Biochemist: Which surface of the target does this nanobody cover?

Structural biologist: A patch of strands and loops, plus a little helix, on a bacterial MmcQ/YjbR family DNA-binding protein. The structures are computed, so every binding effect is a prediction, not a measurement.

Biochemist: The target is: MNYDSLCKYLEAKPDSRRDMPFGADTLVFKVMGKIFALVAWQADPLTVNLKVDPVEALFLRKQYPAVMAGYHMNKKHWNTVTLDGSIPDAEIQRMIDDSYGLVVKGLSKAQQDRLRMMGWMDDEA

The starting nanobody, numbered sequentially like the target, is: EVQLVESGGGLVQPGGSLTLSCAASGSFSSIYRAAWYRQAPGKKRELVAEISADGSTNYMDSVKGRFTISRDNAKNSVYLQMNSLRAEDTAVYYCAALLLSSDGDISLHWGQGTLVTVSS

A model of the two together, with the target as the first chain:
Amino acid sequence: MNYDSLCKYLEAKPDSRRDMPFGADTLVFKVMGKIFALVAWQADPLTVNLKVDPVEALFLRKQYPAVMAGYHMNKKHWNTVTLDGSIPDAEIQRMIDDSYGLVVKGLSKAQQDRLRMMGWMDDEA
Amino acid sequence: EVQLVESGGGLVQPGGSLTLSCAASGSFSSIYRAAWYRQAPGKKRELVAEISADGSTNYMDSVKGRFTISRDNAKNSVYLQMNSLRAEDTAVYYCAALLLSSDGDISLHWGQGTLVTVSS
Repeated sequence: MNYDSLCKYLEAKPDSRRDMPFGADTLVFKVMGKIFALVAWQADPLTVNLKVDPVEALFLRKQYPAVMAGYHMNKKHWNTVTLDGSIPDAEIQRMIDDSYGLVVKGLSKAQQDRLRMMGWMDDEA
Repeated sequence: EVQLVESGGGLVQPGGSLTLSCAASGSFSSIYRAAWYRQAPGKKRELVAEISADGSTNYMDSVKGRFTISRDNAKNSVYLQMNSLRAEDTAVYYCAALLLSSDGDISLHWGQGTLVTVSS
């Protein structure tokens, strides 16, 4: 998954907003003011930081060498994913969907309802 | 609600010094990352300095050696010490911060800005 395909996927999430608040090389993607992805877009290979369930984080780090605890982040809730080709695009997309969903589930019920009207599909409770 | 409030701006002569402060208040656990930006009229906002959770810093080339970013986690505050000020440093200075909640959420906040004018 390259920079262009990564950004298109992130931007396609309902009400996704991109910003570059820190360093010329870090993009953030937000939903309702909460960050669900941070992209080191000048890195080679490219990296993305994603929110993750703490139990799933441990499984992903064990399964994929390219997945590590969030660098300079909350290591319990965030992973850093290196896009070096070792992880299938479908798995990266699933990790993005999970991050977005976790962030949205922390929003108010009214905000979640607005996102459902914009096309957000709740995974399962 | 979270607020970032900048202070310390003002009018100063070339070669002078100012200290900018950014105080974070409201419901959050900690400051994850913080930065100072500046914007001169008609120009794009540009990153001046940033500081990470581990205390590592980065500076734009034109301020390196003159400006120092620092943080005080106990006061939830971020500082920019500006020395040897030049006319080209004239801008509105903005504090930006990534704030971490106890639930692991990260949110981006901007201050309202504080004006620094360097003029003889």

Does Asp103Ser+Ile106Leu, in its CDR3 loop, make a stronger binder or a weaker one?

Structural biologist: The starting design has no reliable placement, so its contacts are unknown. Predicted binding is equivalent and the placement stays uncertain. The start remains the working design.

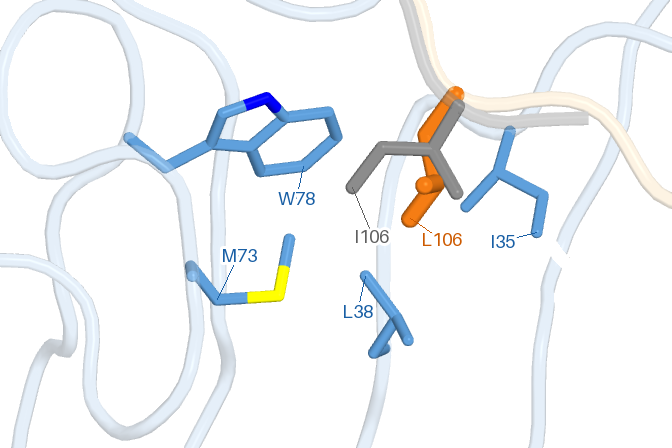
Ile106Leu near target Ile35 and Trp78, with the old side chain gray, the new orange and target residues blue. In every panel, a dashed line is a polar contact in that particular model; the text counts only contacts that most of the models share.

Biochemist: Does Leu108Asn undermine the working design?

Structural biologist: Leu108, in CDR3, has no assignable partners, and the prediction keeps pace. The polar replacement leaves the placement unresolved and is dropped.

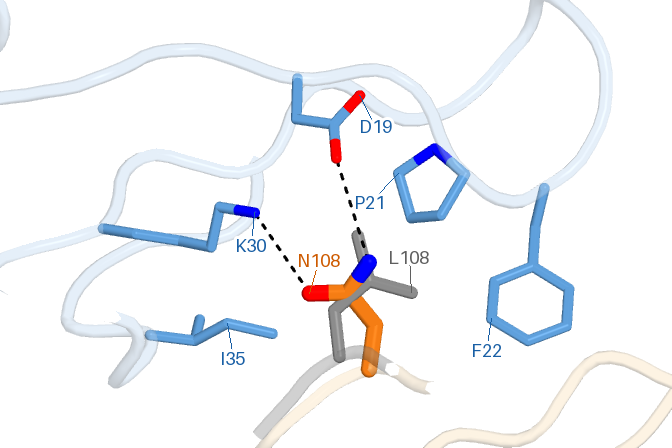
Leu108Asn near target Phe22, Lys30 and Ile35.

Biochemist: Which way does binding move with Arg33Ser+Ile106Phe?

Structural biologist: Neither CDR1's Arg33 nor Ile106 has trustworthy contacts, and predicted binding stays flat. There is still no interface to interpret, and neither mutation is kept.

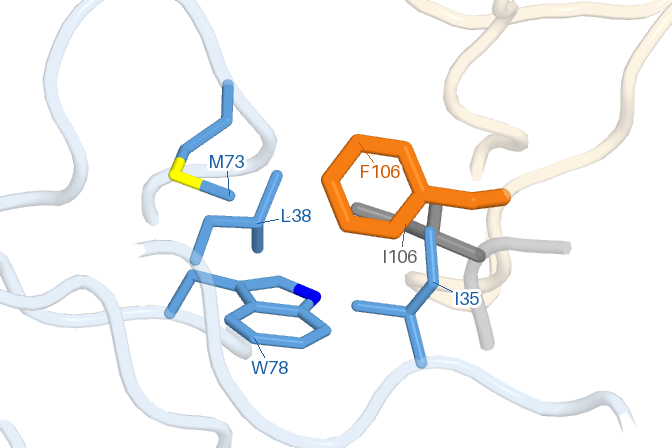
Ile106Phe near target Ile35, Leu38 and Trp78.

Biochemist: How would you characterise Ser107Thr?

Structural biologist: The partners of CDR3's Ser107 are unknown. The predicted effect is favourable, making this the working design. The nanobody now settles, with Thr107 against target Lys34. Threonine's branched side chain favours extended backbones, which may help CDR3 lie along a target strand.

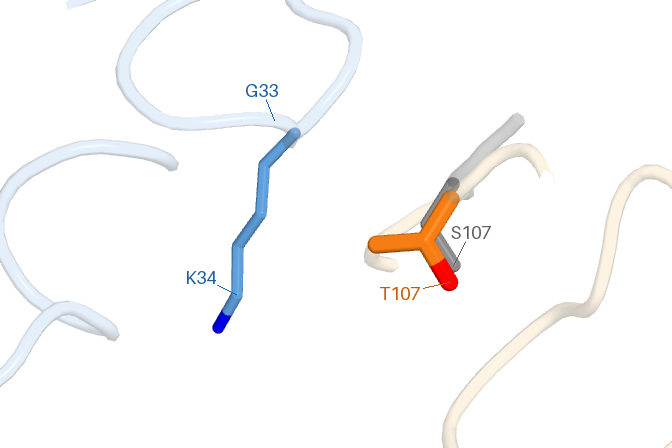
Ser107Thr near target Gly33 and Lys34.

Biochemist: Is Asp103Gly+Gly104Pro stronger or weaker?

Structural biologist: These CDR3 residues make backbone hydrogen bonds to target Lys51 and Trp78, respectively. The design is predicted to be far weaker and is discarded. It loses its defined placement. Proline restricts the backbone and lacks an amide hydrogen, while glycine adds flexibility, so either could disrupt the loop.

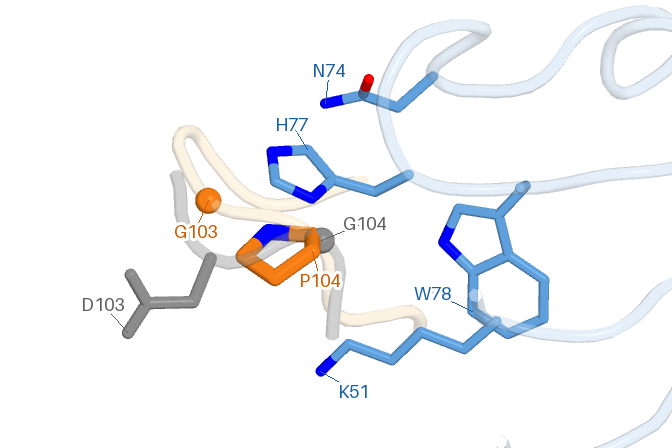
Asp103Gly+Gly104Pro near target Lys51 and Trp78.

Biochemist: Does Asp54Glu undermine anything?

Structural biologist: Asp54, in CDR2, touches and hydrogen-bonds to target His72. Modelled binding keeps pace, so the working design stands. The longer glutamate retains the contact without the bond, suggesting that bond matters little.

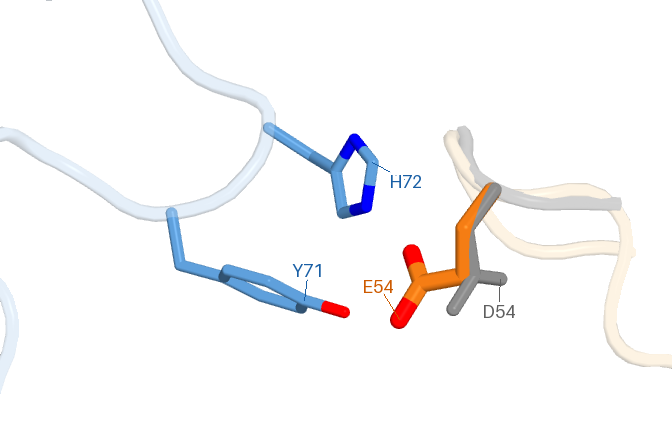
Asp54Glu near target Tyr71 and His72, with the old binder overlaid on the new pose.

Biochemist: Where does Glu50Trp+Asp54Glu+Ile106Met take binding?

Structural biologist: CDR2's Glu50 touches target Phe22, and Asp54 meets His72. Ile106 rests against target Ile35 and Trp78, pairing backbones with Ile35. Predicted binding rises, and all three are kept. Trp50 hydrogen-bonds to Phe22's backbone and contacts target Asp25, while Met106 additionally reaches target Leu38. Since Asp54Glu alone is neutral, the gain probably comes from the broad indole, the flexible methionine, or both.

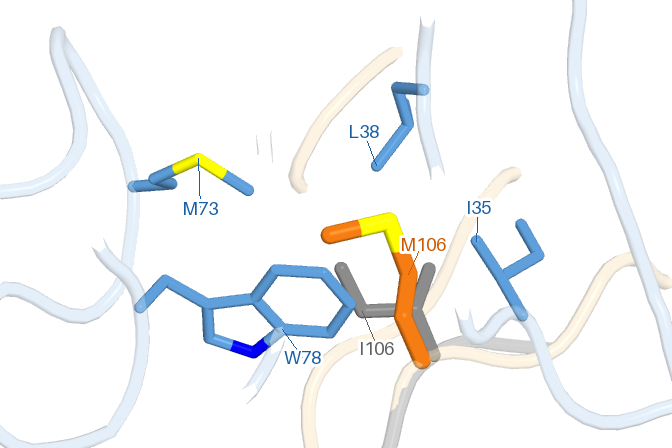
Ile106Met near target Ile35, Leu38 and Trp78.

Biochemist: What is the effect of Phe28Gly+Arg33Met in CDR1?

Structural biologist: Phe28 has no lasting partner. Arg33 touches target Phe22, salt-bridges Asp25 and hydrogen-bonds to Thr26. Computed binding improves, and both carry forward. Met33 keeps only the Phe22 contact, so nonpolar packing may suffice here, though Gly28 could also contribute.

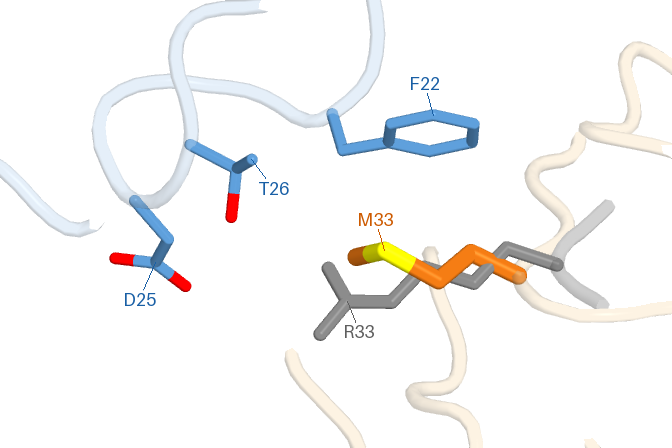
Arg33Met near target Phe22, Asp25 and Thr26.

Biochemist: Stronger or weaker with Trp50Lys+Asp103His?

Structural biologist: Trp50 hydrogen-bonds to target Asp25 and Phe22's backbone, while Asp103 now only grazes target Lys51 and His77. Predicted binding is equivalent, so neither is adopted. His103 stays peripheral. Lys50 preserves the backbone bond and salt-bridges Asp25, which may compensate for the missing ring.

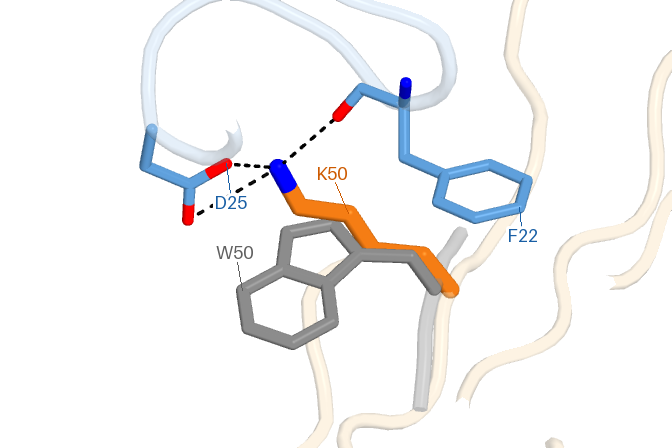
Trp50Lys near target Phe22 and Asp25.

Biochemist: Does Ala96Val+Leu98Ala undercut what CDR3 already does?

Structural biologist: Ala96 brushes target Phe22, and Leu98 lies against Phe22 and Ile35. The pair builds on the predicted binding and is kept. Val96 skims target Pro21 and Phe22, Ala98 retains only Phe22, and binder Leu108 gains target Lys30. These contacts don't clearly explain the improvement.

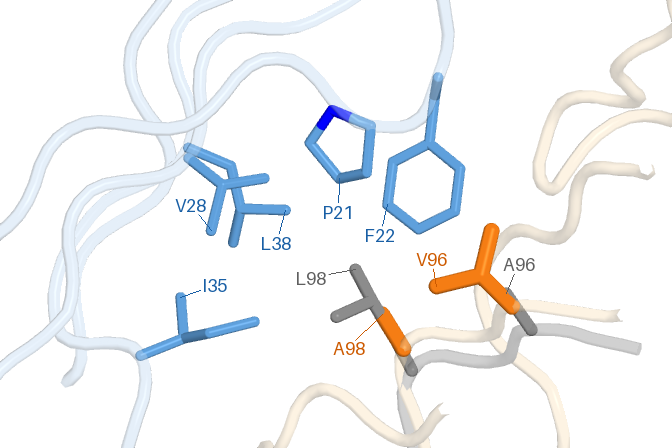
Ala96Val+Leu98Ala near target Pro21, Phe22 and Ile35.

Biochemist: Which direction with Ala34Met+Asp105Tyr?

Structural biologist: CDR1's Ala34 hardly reaches target Phe22, while CDR3's Asp105 salt-bridges target Lys34 and Lys51. Predicted binding moves downward, so both are dropped. Met34 remains marginal. Tyr105 touches target Lys51 and Gly106 but forms no salt bridges, and losing the negative charge between two lysines is the likely cost.

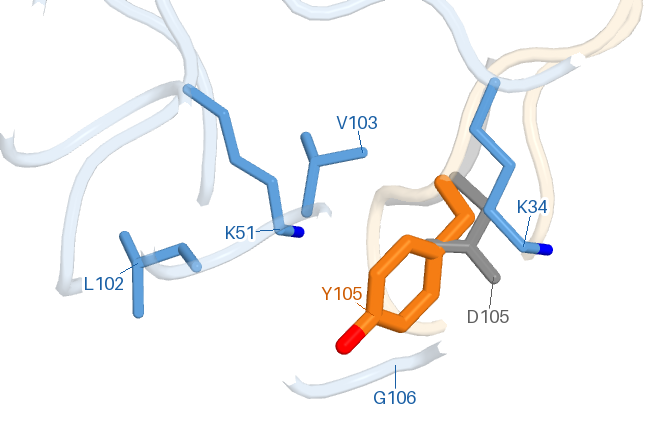
Asp105Tyr near target Lys34, Lys51 and Gly106.

Biochemist: How would you describe Ser30Leu+Val96Phe?

Structural biologist: CDR1's Ser30 has no persistent contact, and Val96 only skims target Pro21 and Phe22. The predicted effect is favourable, and both join the working design. Leu30 reaches target Met73, Phe96 sits against Pro21 and Phe22, and binder Tyr32 shifts to hydrogen-bond with target Asn74. Both larger side chains plausibly bury more nonpolar surface.

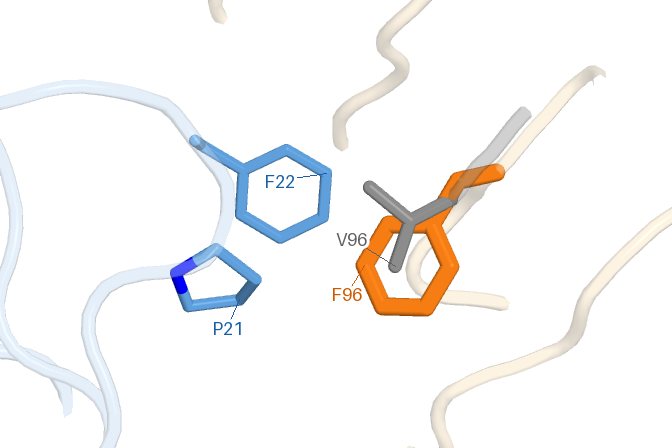
Val96Phe near target Pro21 and Phe22.

Biochemist: Is Trp50Tyr+Met106Gly a stronger binder or a weaker one?

Structural biologist: Trp50 bonds to target Asp25 and Phe22's backbone, and Met106 covers target Ile35, Leu38 and Trp78. The prediction is far weaker, and neither stays. Tyr50 keeps the Asp25 bond but loses the other. Gly106 retains backbone pairing, with no side chain to cover the hydrophobic patch. Either loss could matter.

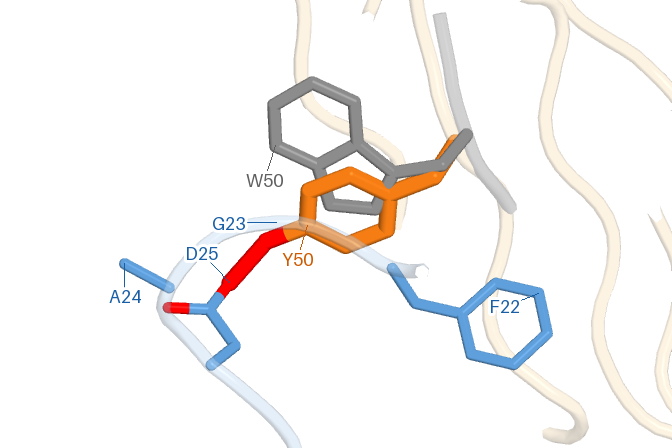
Trp50Tyr near target Phe22, Gly23 and Asp25.

Biochemist: Does Leu30Met+Ala35Tyr undermine the working design?

Structural biologist: Leu30 touches target Met73, and CDR1's Ala35 touches target Phe22. Predicted binding suffers badly, so the pair is rejected. Met30 still reaches Met73, but Tyr35 finds no stable partner and binder Trp50 loses its hold on Phe22. The bulky tyrosine may crowd that region.

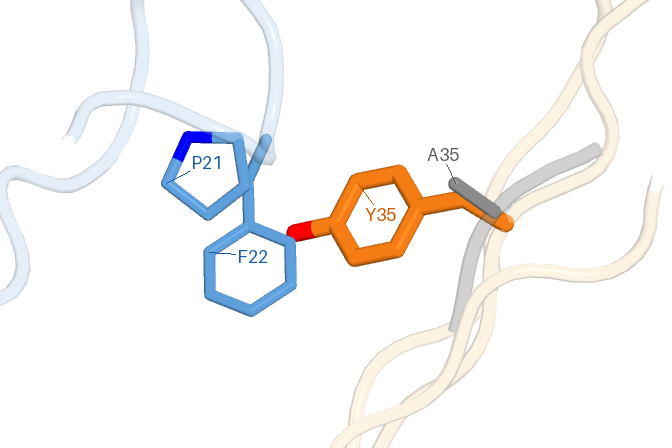
Ala35Tyr near target Pro21 and Phe22.

Biochemist: Where does binding go with Leu30Val+Met106Phe?

Structural biologist: Leu30 meets target Met73, and Met106 covers its hydrophobic patch. Modelled binding falls steeply, and the working design stands. The shorter Val30 loses Met73. Phe106 keeps methionine's partners, but binder Tyr32 leaves target Asn74. Lost reach, an awkwardly rigid ring, or both may be responsible.

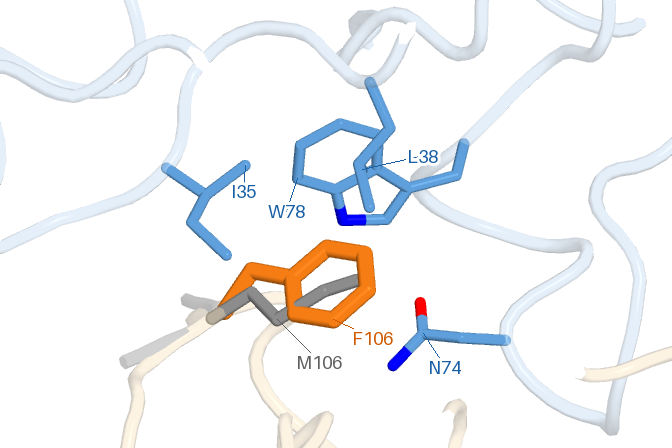
Met106Phe near target Ile35, Leu38 and Trp78.

Biochemist: And the effect of Trp50Tyr+Leu108Ser?

Structural biologist: Trp50 makes its two hydrogen bonds, and Leu108 lies against target Phe22, Lys30 and Ile35. The predicted effect is unfavourable, and neither is kept. Tyr50 again misses Phe22's backbone, while Ser108 trades packing for a hydrogen bond to Lys30, which apparently cannot offset the combined losses.

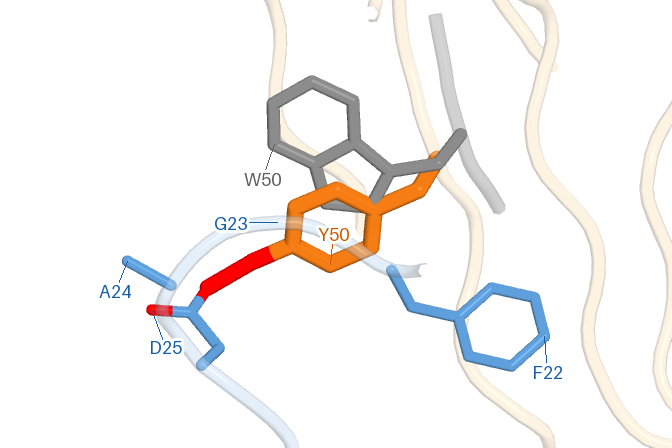
Trp50Tyr near target Phe22, Ala24 and Asp25.

Biochemist: Which design is best overall?

Structural biologist: The one completed by Ser30Leu+Val96Phe, which has a confidently modelled interface and is predicted to bind far better than the start: EVQLVESGGGLVQPGGSLTLSCAASGSGSLIYMAAWYRQAPGKKRELVAWISAEGSTNYMDSVKGRFTISRDNAKNSVYLQMNSLRAEDTAVYYCFAALLSSDGDMTLHWGQGTLVTVSS

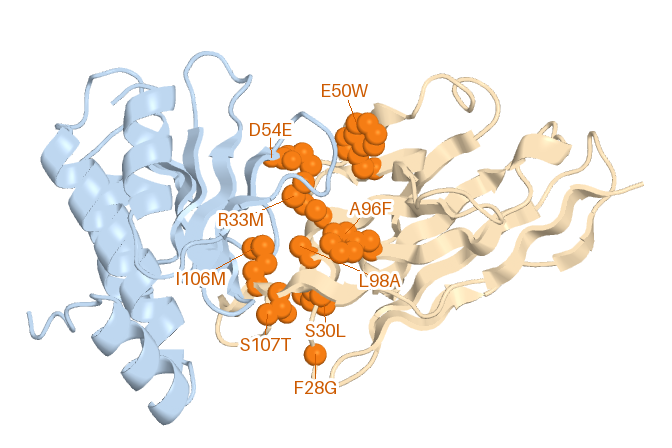
The final complex, with the target pale blue, the binder pale orange and side chains differing from the start as orange spheres.

Biochemist: So what does this target want from a binder?

Structural biologist: The predictions favour nonpolar side chains surrounding target Phe22: binder Met33, Phe96 and Leu108, with small alanines at 35 and 98. Binder position 50 suits a hydrogen-bond donor that reaches Phe22's backbone, as tryptophan and lysine do.

Along CDR3, they favour Gly104 bonding to target Trp78, an acidic residue at 105 between target Lys34 and Lys51, flexible Met106 pairing backbones with target Ile35 and covering the nearby hydrophobic patch, and Thr107 against Lys34. Position 30 suits a nonpolar side chain long enough to reach target Met73.

They disfavour designs with tyrosine at binder position 35, 50 or 105, glycine or phenylalanine at 106, Val30, Ser108, or Gly103 with Pro104. Only Ser107Thr shows a predicted gain on its own, so the other preferences are inferred from combined mutations.